The target was a pyridoxamine 5'-phosphate oxidase family protein from an Acidimicrobiales bacterium, possibly a single domain of it. The site combined two helical stretches with neighboring strands and loops, and was rich in acidic side chains.

Target sequence: MGPWHWPADPGHRRKGGSIMSDTADGLITEDMADLLAGTGLAYVASVNPDGTPNLSPKSSVRACDGENLVFANVASPRTIRNIAINSAVEINVFDPARRRGFRFRGTAELVHDPELVDLVAAELGPEYPIDGVVKIRVEAATPVWSPVYSSEDIGGGPTAGG

The binder was a nanobody of 118 residues, with this starting sequence: QVQLVETGGGLVQPGGSLKLSCAASGSISSFSDVGWYRQAPGKQRELVATMSSGGRIDSEDSVKGRFTISRDNAKNTVYLQMNSLKPEDTAVYYCNAKSLVSRGRDYWGQGTQVTVSS

The predicted pose of the binder on its target:
């Protein structure tokens, strides 16, 4: 069944032209959301005040809707300082077992929305104090795979990001 | 493709208990809500209980205090513990998962029959 209606209910699938705008709320797909949740670890790049890169692993990166990712602020002073000065971030998640992942580019802000705090807290458990949630508006999402580990990926061609 | 499979239904006397299970093929934390609906003969499908990815629960008033929804993320399984069952609870119970990234898109199991009868 999937997200695809049976032929007897064609109202949502009646034309091919602009159908993509009707099937998702944003750039984040169900496959992306599932991979983020199942993999459990992603790497967040931010820009230091001197322009050099900062790269930090985060265990709570999740989609919160079709347009945004979130992660918990758990003792991440460098990342929080960086996004306050320059909101540009990039997130890489890679599943080594399937030899595939995704790269997300976007803009980040620290927020204190109770629903978002609940979402990220459920992933971390009660022993991790959370001081806000970093919310990222996704502006681009692209597949990533490793040519060294896989030649059978059907999600896309080889990339240098592997 | 998400698959949901319900188990645990059956025949039970009034006042009895049953525990339903719903096994999911994907990560249940990647959905906005997972949970249970039911449909009695000749009636519309109705909400029983759902749980958001953040753990927030929404339940029908008639089952509050009697039915408890829970989940085990490691097993990708959602449960419905049903106590103090009444004949009015007789229905097919369906597992549901709502897409987080495509609002309005739902996934459904095939359903499991619960019959409360002496």
């Amino acid at each position: 069944m999937g997200p695809w209606h049976w032929p007897a209910d064609p109202g949502h699938r009646r034309k091919g032209g602009s159908i993509m705008s009707d099937t998702a709320d944003g750039l984040i797909t169900e496959d992306m959301a599932d991979l983020l949740a199942g993999t459990g670890l992603a790497y967040v790049a931010s820009v230091n005040p001197d322009g050099t890169p900062n790269l930090s692993p985060k265990s709570s990166v999740r989609a919160c809707d079709g347009e945004n990712l979130v992660f918990a602020n758990v003792a991440s002073p460098r990342t929080i300082r960086n996004i306050a000065i320059n909101s540009a971030v990039e997130i890489n998640v890679f599943d080594p077992a399937r030899r595939r992942g995704f790269r997300f580019r976007g803009t980040a802000e620290l927020v204190h929305d109770p629903e978002l705090v609940d979402l990220v807290a459920a992933e971390l458990g009660p022993e991790y104090p959370i001081d806000g949630v970093v919310k990222i508006r996704v502006e681009a999402a692209t597949p990533v795979w490793s040519p060294v580990y896989s030649s059978e990926d059907i999600g896309g061609g080889p990339t240098a990001g592997g | 493709q998400v698959q949901l499979v319900e188990t645990g239904g059956g025949l039970v006397q009034p006042g009895g208990s049953l525990k339903l299970s719903c096994a999911a093929s994907g990560s249940i934390s990647s959905f906005s809500d997972v949970g249970w609906y039911r449909q009695a003969p000749g009636k519309q499908r109705e909400l029983v209980a759902t749980m958001s990815s953040g753990g927030r629960i929404d339940s029908e008033d008639s089952v509050k205090g009697r039915f408890t929804i829970s989940r085990d993320n490691a097993k990708n399984t959602v449960y419905l513990q049903m106590n103090s069952l009444k004949p009015e609870d007789t229905a097919v119970y369906y597992c549901n998962a709502k897409s987080l990234v495509s609002r309005g898109r739902d996934y459904w199991g095939q359903g499991t029959q619960v019959t409360v009868s002496s």

All structures and binding effects described here, however plausible, were computed and not measured. Residues are numbered sequentially along each chain, without an antibody numbering scheme.

At the start, the binder's CDR1 loop met target A33 and D34, while CDR3 covered target D25, I28 to E30 and A63 to G66. Every replacement below was made in the binder, on the current lead, meaning the best design up to that point.

## Design 1: positions 29 and 54

The replacements were S to R at position 29 in CDR1 and G to S at position 54 in CDR2. S29 had grazed target A37 and E123, and G54 had grazed target D118, L119 and A122. With both in place, the binder was predicted to outperform the starting design, and it became the current lead.

The pose shifted. R29 formed a salt bridge with target E123 and a hydrogen bond to the A37 backbone, while S54 rested against target D118. These gains probably outweighed bringing R29 near the like charge of target R62, though neither replacement could be credited alone.

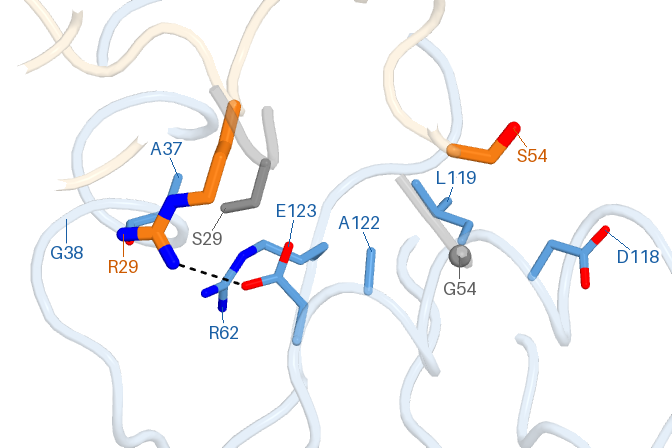
S to R at position 29 and G to S at position 54 near target A37, R62, D118 and E123, with old side chains gray, new ones orange and target residues blue. Throughout, dashed lines are the polar contacts of just the one model drawn; the text goes by what most predictions agree on, which may be fewer bonds.

## Design 2: position 102

S to G at position 102 removed a CDR3 side chain that lay at the edge of target D25 and E30. Its predicted effect was to weaken binding greatly, and the lead was kept.

No reliable binding arrangement emerged. Such light contacts hardly explained the loss, but glycine's flexibility may have unsettled the loop.

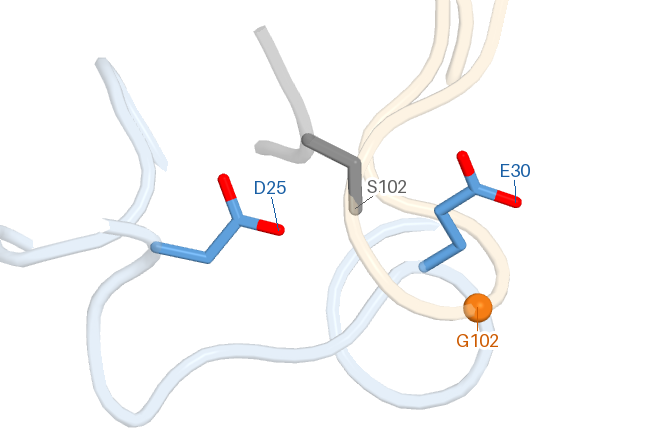
S to G at position 102, overlaid on the earlier pose beside target D25 and E30.

## Design 3: positions 53 and 101

This design combined S to F at position 53 with V to Y at position 101. S53 had brushed target L119 and A122, while V101 nestled among target I28, T29, E30, D65 and G66. The binder was now expected to bind far less readily, and both replacements were dropped.

Its placement on the target was uncertain. Tyrosine may have been too large for the valine's niche, but the phenylalanine could equally have been responsible.

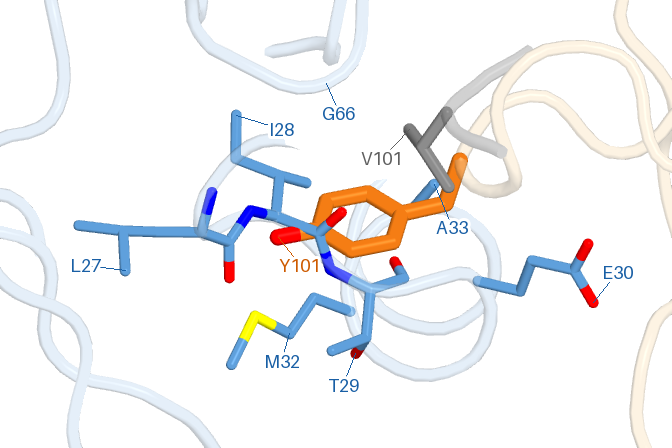
V to Y at position 101, overlaid on the earlier pose among target I28, T29, E30 and G66.

## Design 4: positions 53 and 105

Here S to F at position 53, near target L119 and A122, accompanied R to N at position 105. R105 had formed a salt bridge with target E30. With this pair, the binder fell far short of the current lead in the prediction.

No dependable complex was obtained. Neutral asparagine could not preserve a salt bridge, although the cost of that could not be separated from the change at 53.

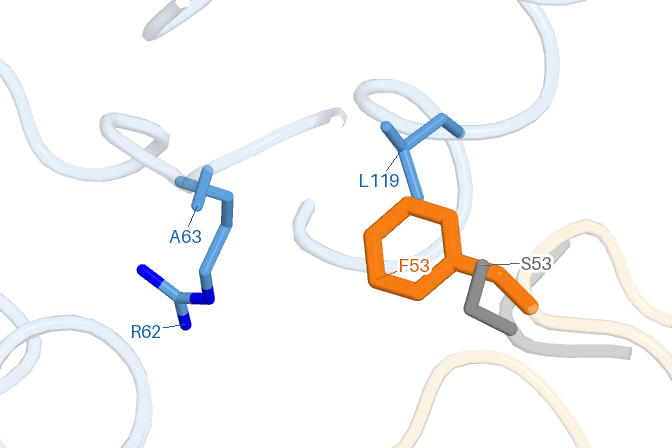
S to F at position 53, overlaid on the earlier pose near target R62, A63 and L119.

## Design 5: position 53

S to F at position 53 was next made alone, replacing the serine that skirted target L119 and A122. The computed result was much weaker binding, so serine stayed.

Again the binder found no clear pose, perhaps because the ring lacked room. This replacement was enough to account for the previous two results, leaving the effects of Y101 and N105 unknown.

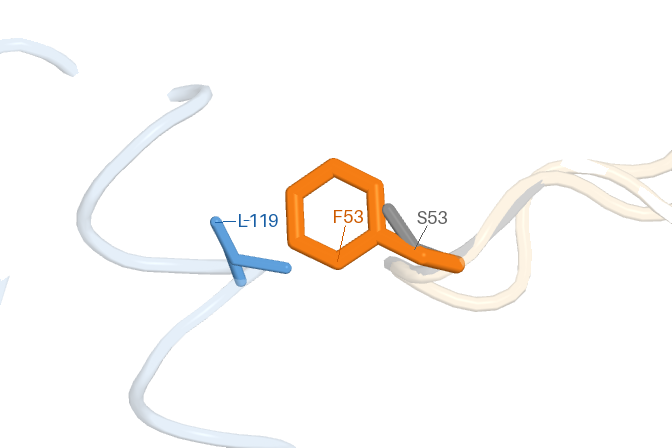
S to F at position 53, overlaid on the earlier pose next to target L119.

## Design 6: position 27

The replacement was S to D at position 27. S27 had lain against target A37 and made a hydrogen bond, involving backbone, with target D34. The binder was predicted to engage the target far less readily, and the lead was unchanged.

The complex could not be modelled with confidence. A larger, negative side chain next to D34 plausibly brought both crowding and repulsion.

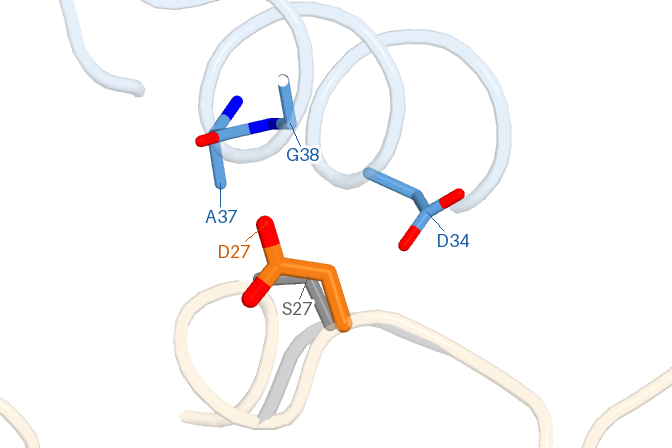
S to D at position 27, overlaid on the earlier pose by target D34, A37 and G38.

## Design 7: positions 26, 102 and 103

The replacements were G to S at position 26, S to R at position 102 and R to K at position 103. G26 had been marginally in contact with target D34, as had S102 with target D25 and E30; R103 had a backbone hydrogen bond with target D25. With all three, the binder surpassed the current lead in the prediction and took its place.

R102 hydrogen-bonded to the backbone of target I28 and lay against E30. S26 still only skimmed target D34, and K103 made slight contact with target S21 and D22. Arginine's reach and charge suited this acidic patch, making it the likeliest contributor, although it was not tested alone.

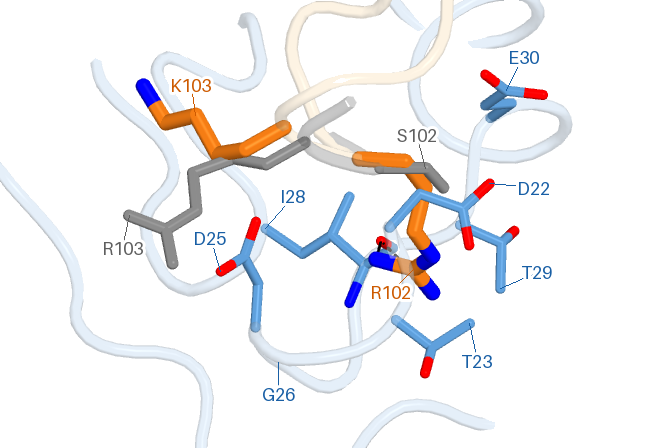
S to R at position 102 and R to K at position 103 near target D22, D25, I28 and E30.

## Design 8: positions 29 and 102

This design made R to S at position 29 and R to S at position 102. R29 had engaged target A37, R62 and E123, and R102 had engaged target I28 and E30. The pair sharply weakened predicted binding, so both arginines were retained.

The pose moved, and the serines made only glancing contacts with those regions. This suggested that at least one of the long, positive side chains was important.

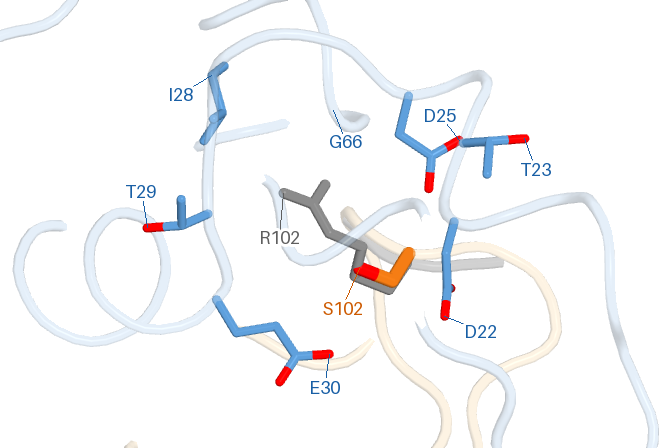
R to S at position 102 beside target D25, I28 and E30.

## Design 9: positions 103 and 107

K to N at position 103 was paired with Y to N at position 107. K103 had grazed target S21 and D22, whereas Y107 both leaned on and hydrogen-bonded to target E30. The binder was computed to bind much less readily and was set aside.

N103 gained a hydrogen bond to target D25, but N107 had no lasting contact. Elsewhere, binder S27 lost target A37, L100 lost target A63, and R105 lost its salt bridge to target E30. Asparagine at 107 was possibly too short to reach E30, loosening the surrounding contacts.

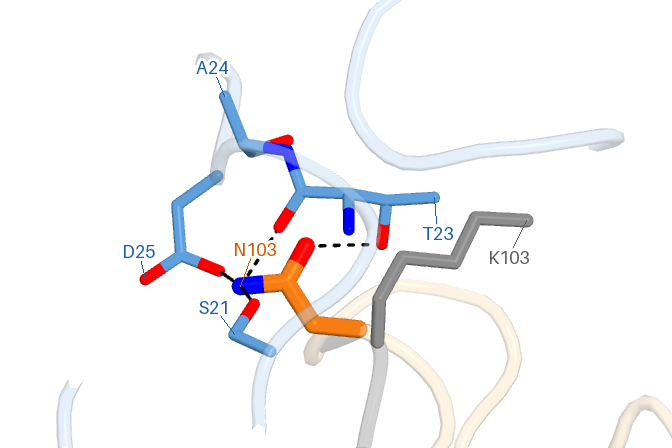
K to N at position 103 near target S21 and D25, with the old binder overlaid on the new pose.

## Design 10: positions 29, 99 and 105

The replacements were R to M at position 29, S to R at position 99 and R to K at position 105. R29 had contacted target A37, R62 and E123; S99 had hydrogen-bonded to target E30; and R105 had formed salt bridges with target D22 and E30. With these changes, the modelled binder performed far below the current lead, which stood.

No trustworthy pose resulted. Methionine could not pair with E123, and arginine may have crowded E30, but the causes were inseparable.

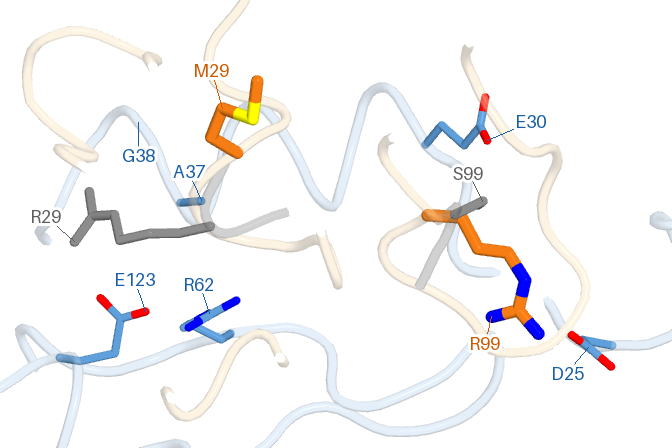
R to M at position 29 and S to R at position 99, overlaid on the earlier pose near target E30, A37, R62 and E123.

## Design 11: position 30

S to G at position 30 removed a side chain that sat against target A33 and D34. Its computed effect was a large loss of binding, and it was not carried forward.

The binder's position became uncertain. Glycine probably gave up a close fit against the helix while making CDR1 more mobile.

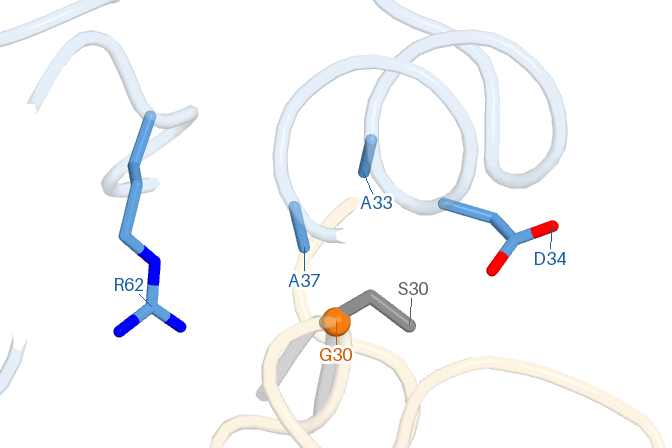
S to G at position 30, overlaid on the earlier pose against target A33 and D34.

## Design 12: positions 100 and 103

This design joined L to D at position 100 with K to R at position 103. L100 had covered target A63 and C64, and K103 had brushed target S21 and D22. The binder was expected to bind far less readily, so the lead remained.

No convincing complex formed. Because earlier leads had carried R103, suspicion fell on the aspartate, which would put a charge on a nonpolar contact close to acidic target D65.

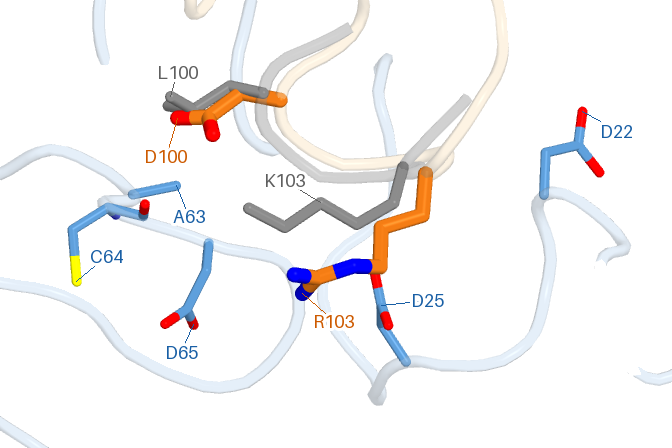
L to D at position 100 and K to R at position 103, overlaid on the earlier pose near target D22, D25, A63, C64 and D65.

## Design 13: positions 27 and 30

The replacements were S to N at position 27 and S to F at position 30. S27 had met target D34 and A37, and S30 had met target A33 and D34. With both, the binder trailed the current lead badly in the prediction and was discarded.

Its pose was unresolved. Either larger side chain may have held CDR1 away from the helix.

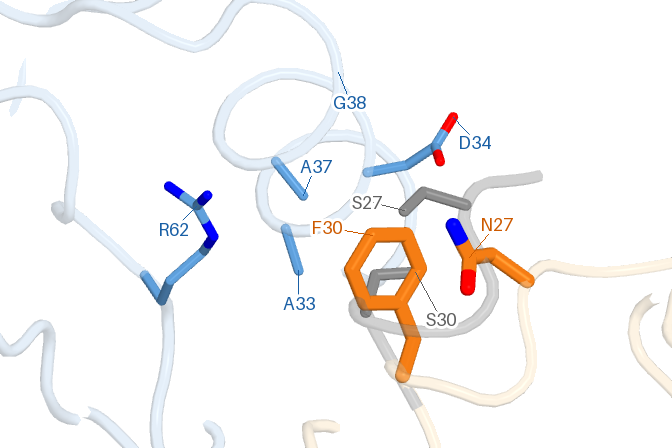
S to N at position 27 and S to F at position 30 near target A33, D34 and A37.

## Design 14: positions 100 and 107

L to F at position 100 came with Y to H at position 107. L100 had rested on target A63 and C64, and Y107 had packed against target E30 and hydrogen-bonded to it. Together they strengthened predicted binding, giving a new lead.

F100 contacted target C64 and L119, while H107 kept the hydrogen bond to target E30. The larger nonpolar side chain at 100 may have helped by spanning strand and helix, though its contribution was not isolated.

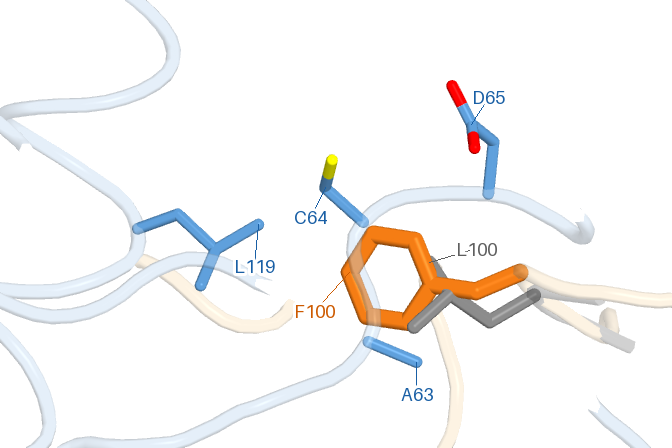
L to F at position 100 among target A63, C64, D65 and L119.

## Design 15: position 106

D to E at position 106 lengthened a CDR3 side chain that had no persistent contact with the target. The binder was now predicted to bind more readily, and it became the lead.

E106 made no persistent contact either, so the interface offered no explanation for the gain.

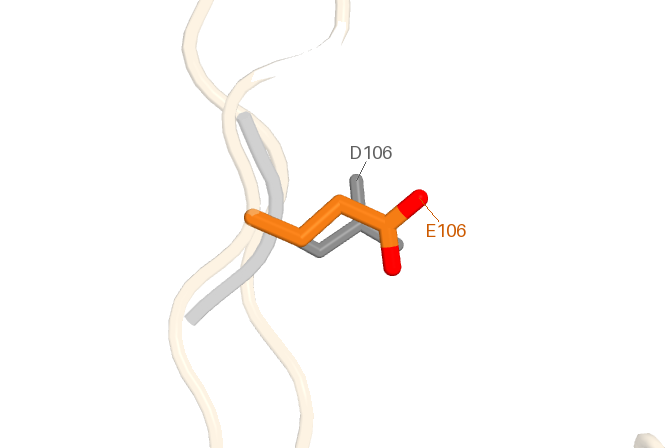
D to E at position 106, with no target residue close enough to be drawn.

## What the predictions favored

Design 15 was the best overall, with a confidently modelled interface and far better predicted binding than the start. It carried the replacements from designs 1, 7, 14 and 15.

Final sequence: QVQLVETGGGLVQPGGSLKLSCAASSSIRSFSDVGWYRQAPGKQRELVATMSSSGRIDSEDSVKGRFTISRDNAKNTVYLQMNSLKPEDTAVYYCNAKSFVRKGREHWGQGTQVTVSS

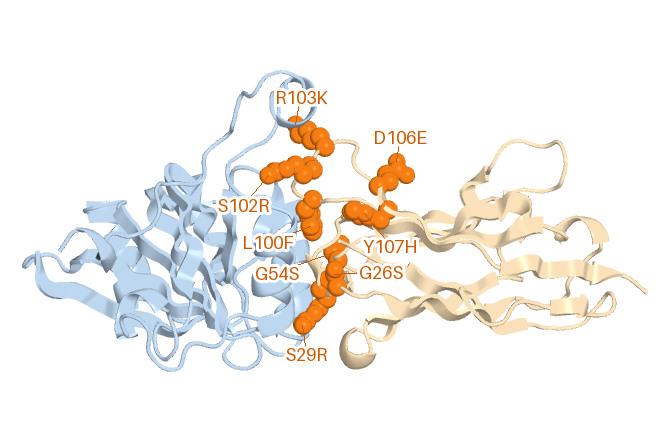
The final complex, with the target pale blue, the binder pale orange and side chains that differ from the start as orange spheres.

The predictions favored a binder that met this acidic surface with positive charges and hydrogen-bond donors. Binder S99, R105 and H107 converged on target E30, and R29 paired with target E123. In the final model, R102 paired with target D25 and bonded to the backbone of target G26 and I28.

Nonpolar packing came from binder V101, between target I28 to E30 and D65 to G66, and from F100, against target C64 and L119. Serines fitted at binder positions 26, 27 and 30 along the helix bearing target D34, and at 54 beside target D118.

The clearest things to avoid were phenylalanine at binder position 53, aspartate at 27, and glycine at 30 or 102. On evidence from combined replacements only, the predictions also disfavored aspartate at 100, asparagine at 107, enlarging both 27 and 30, and giving up the arginines at 29 and 102 together.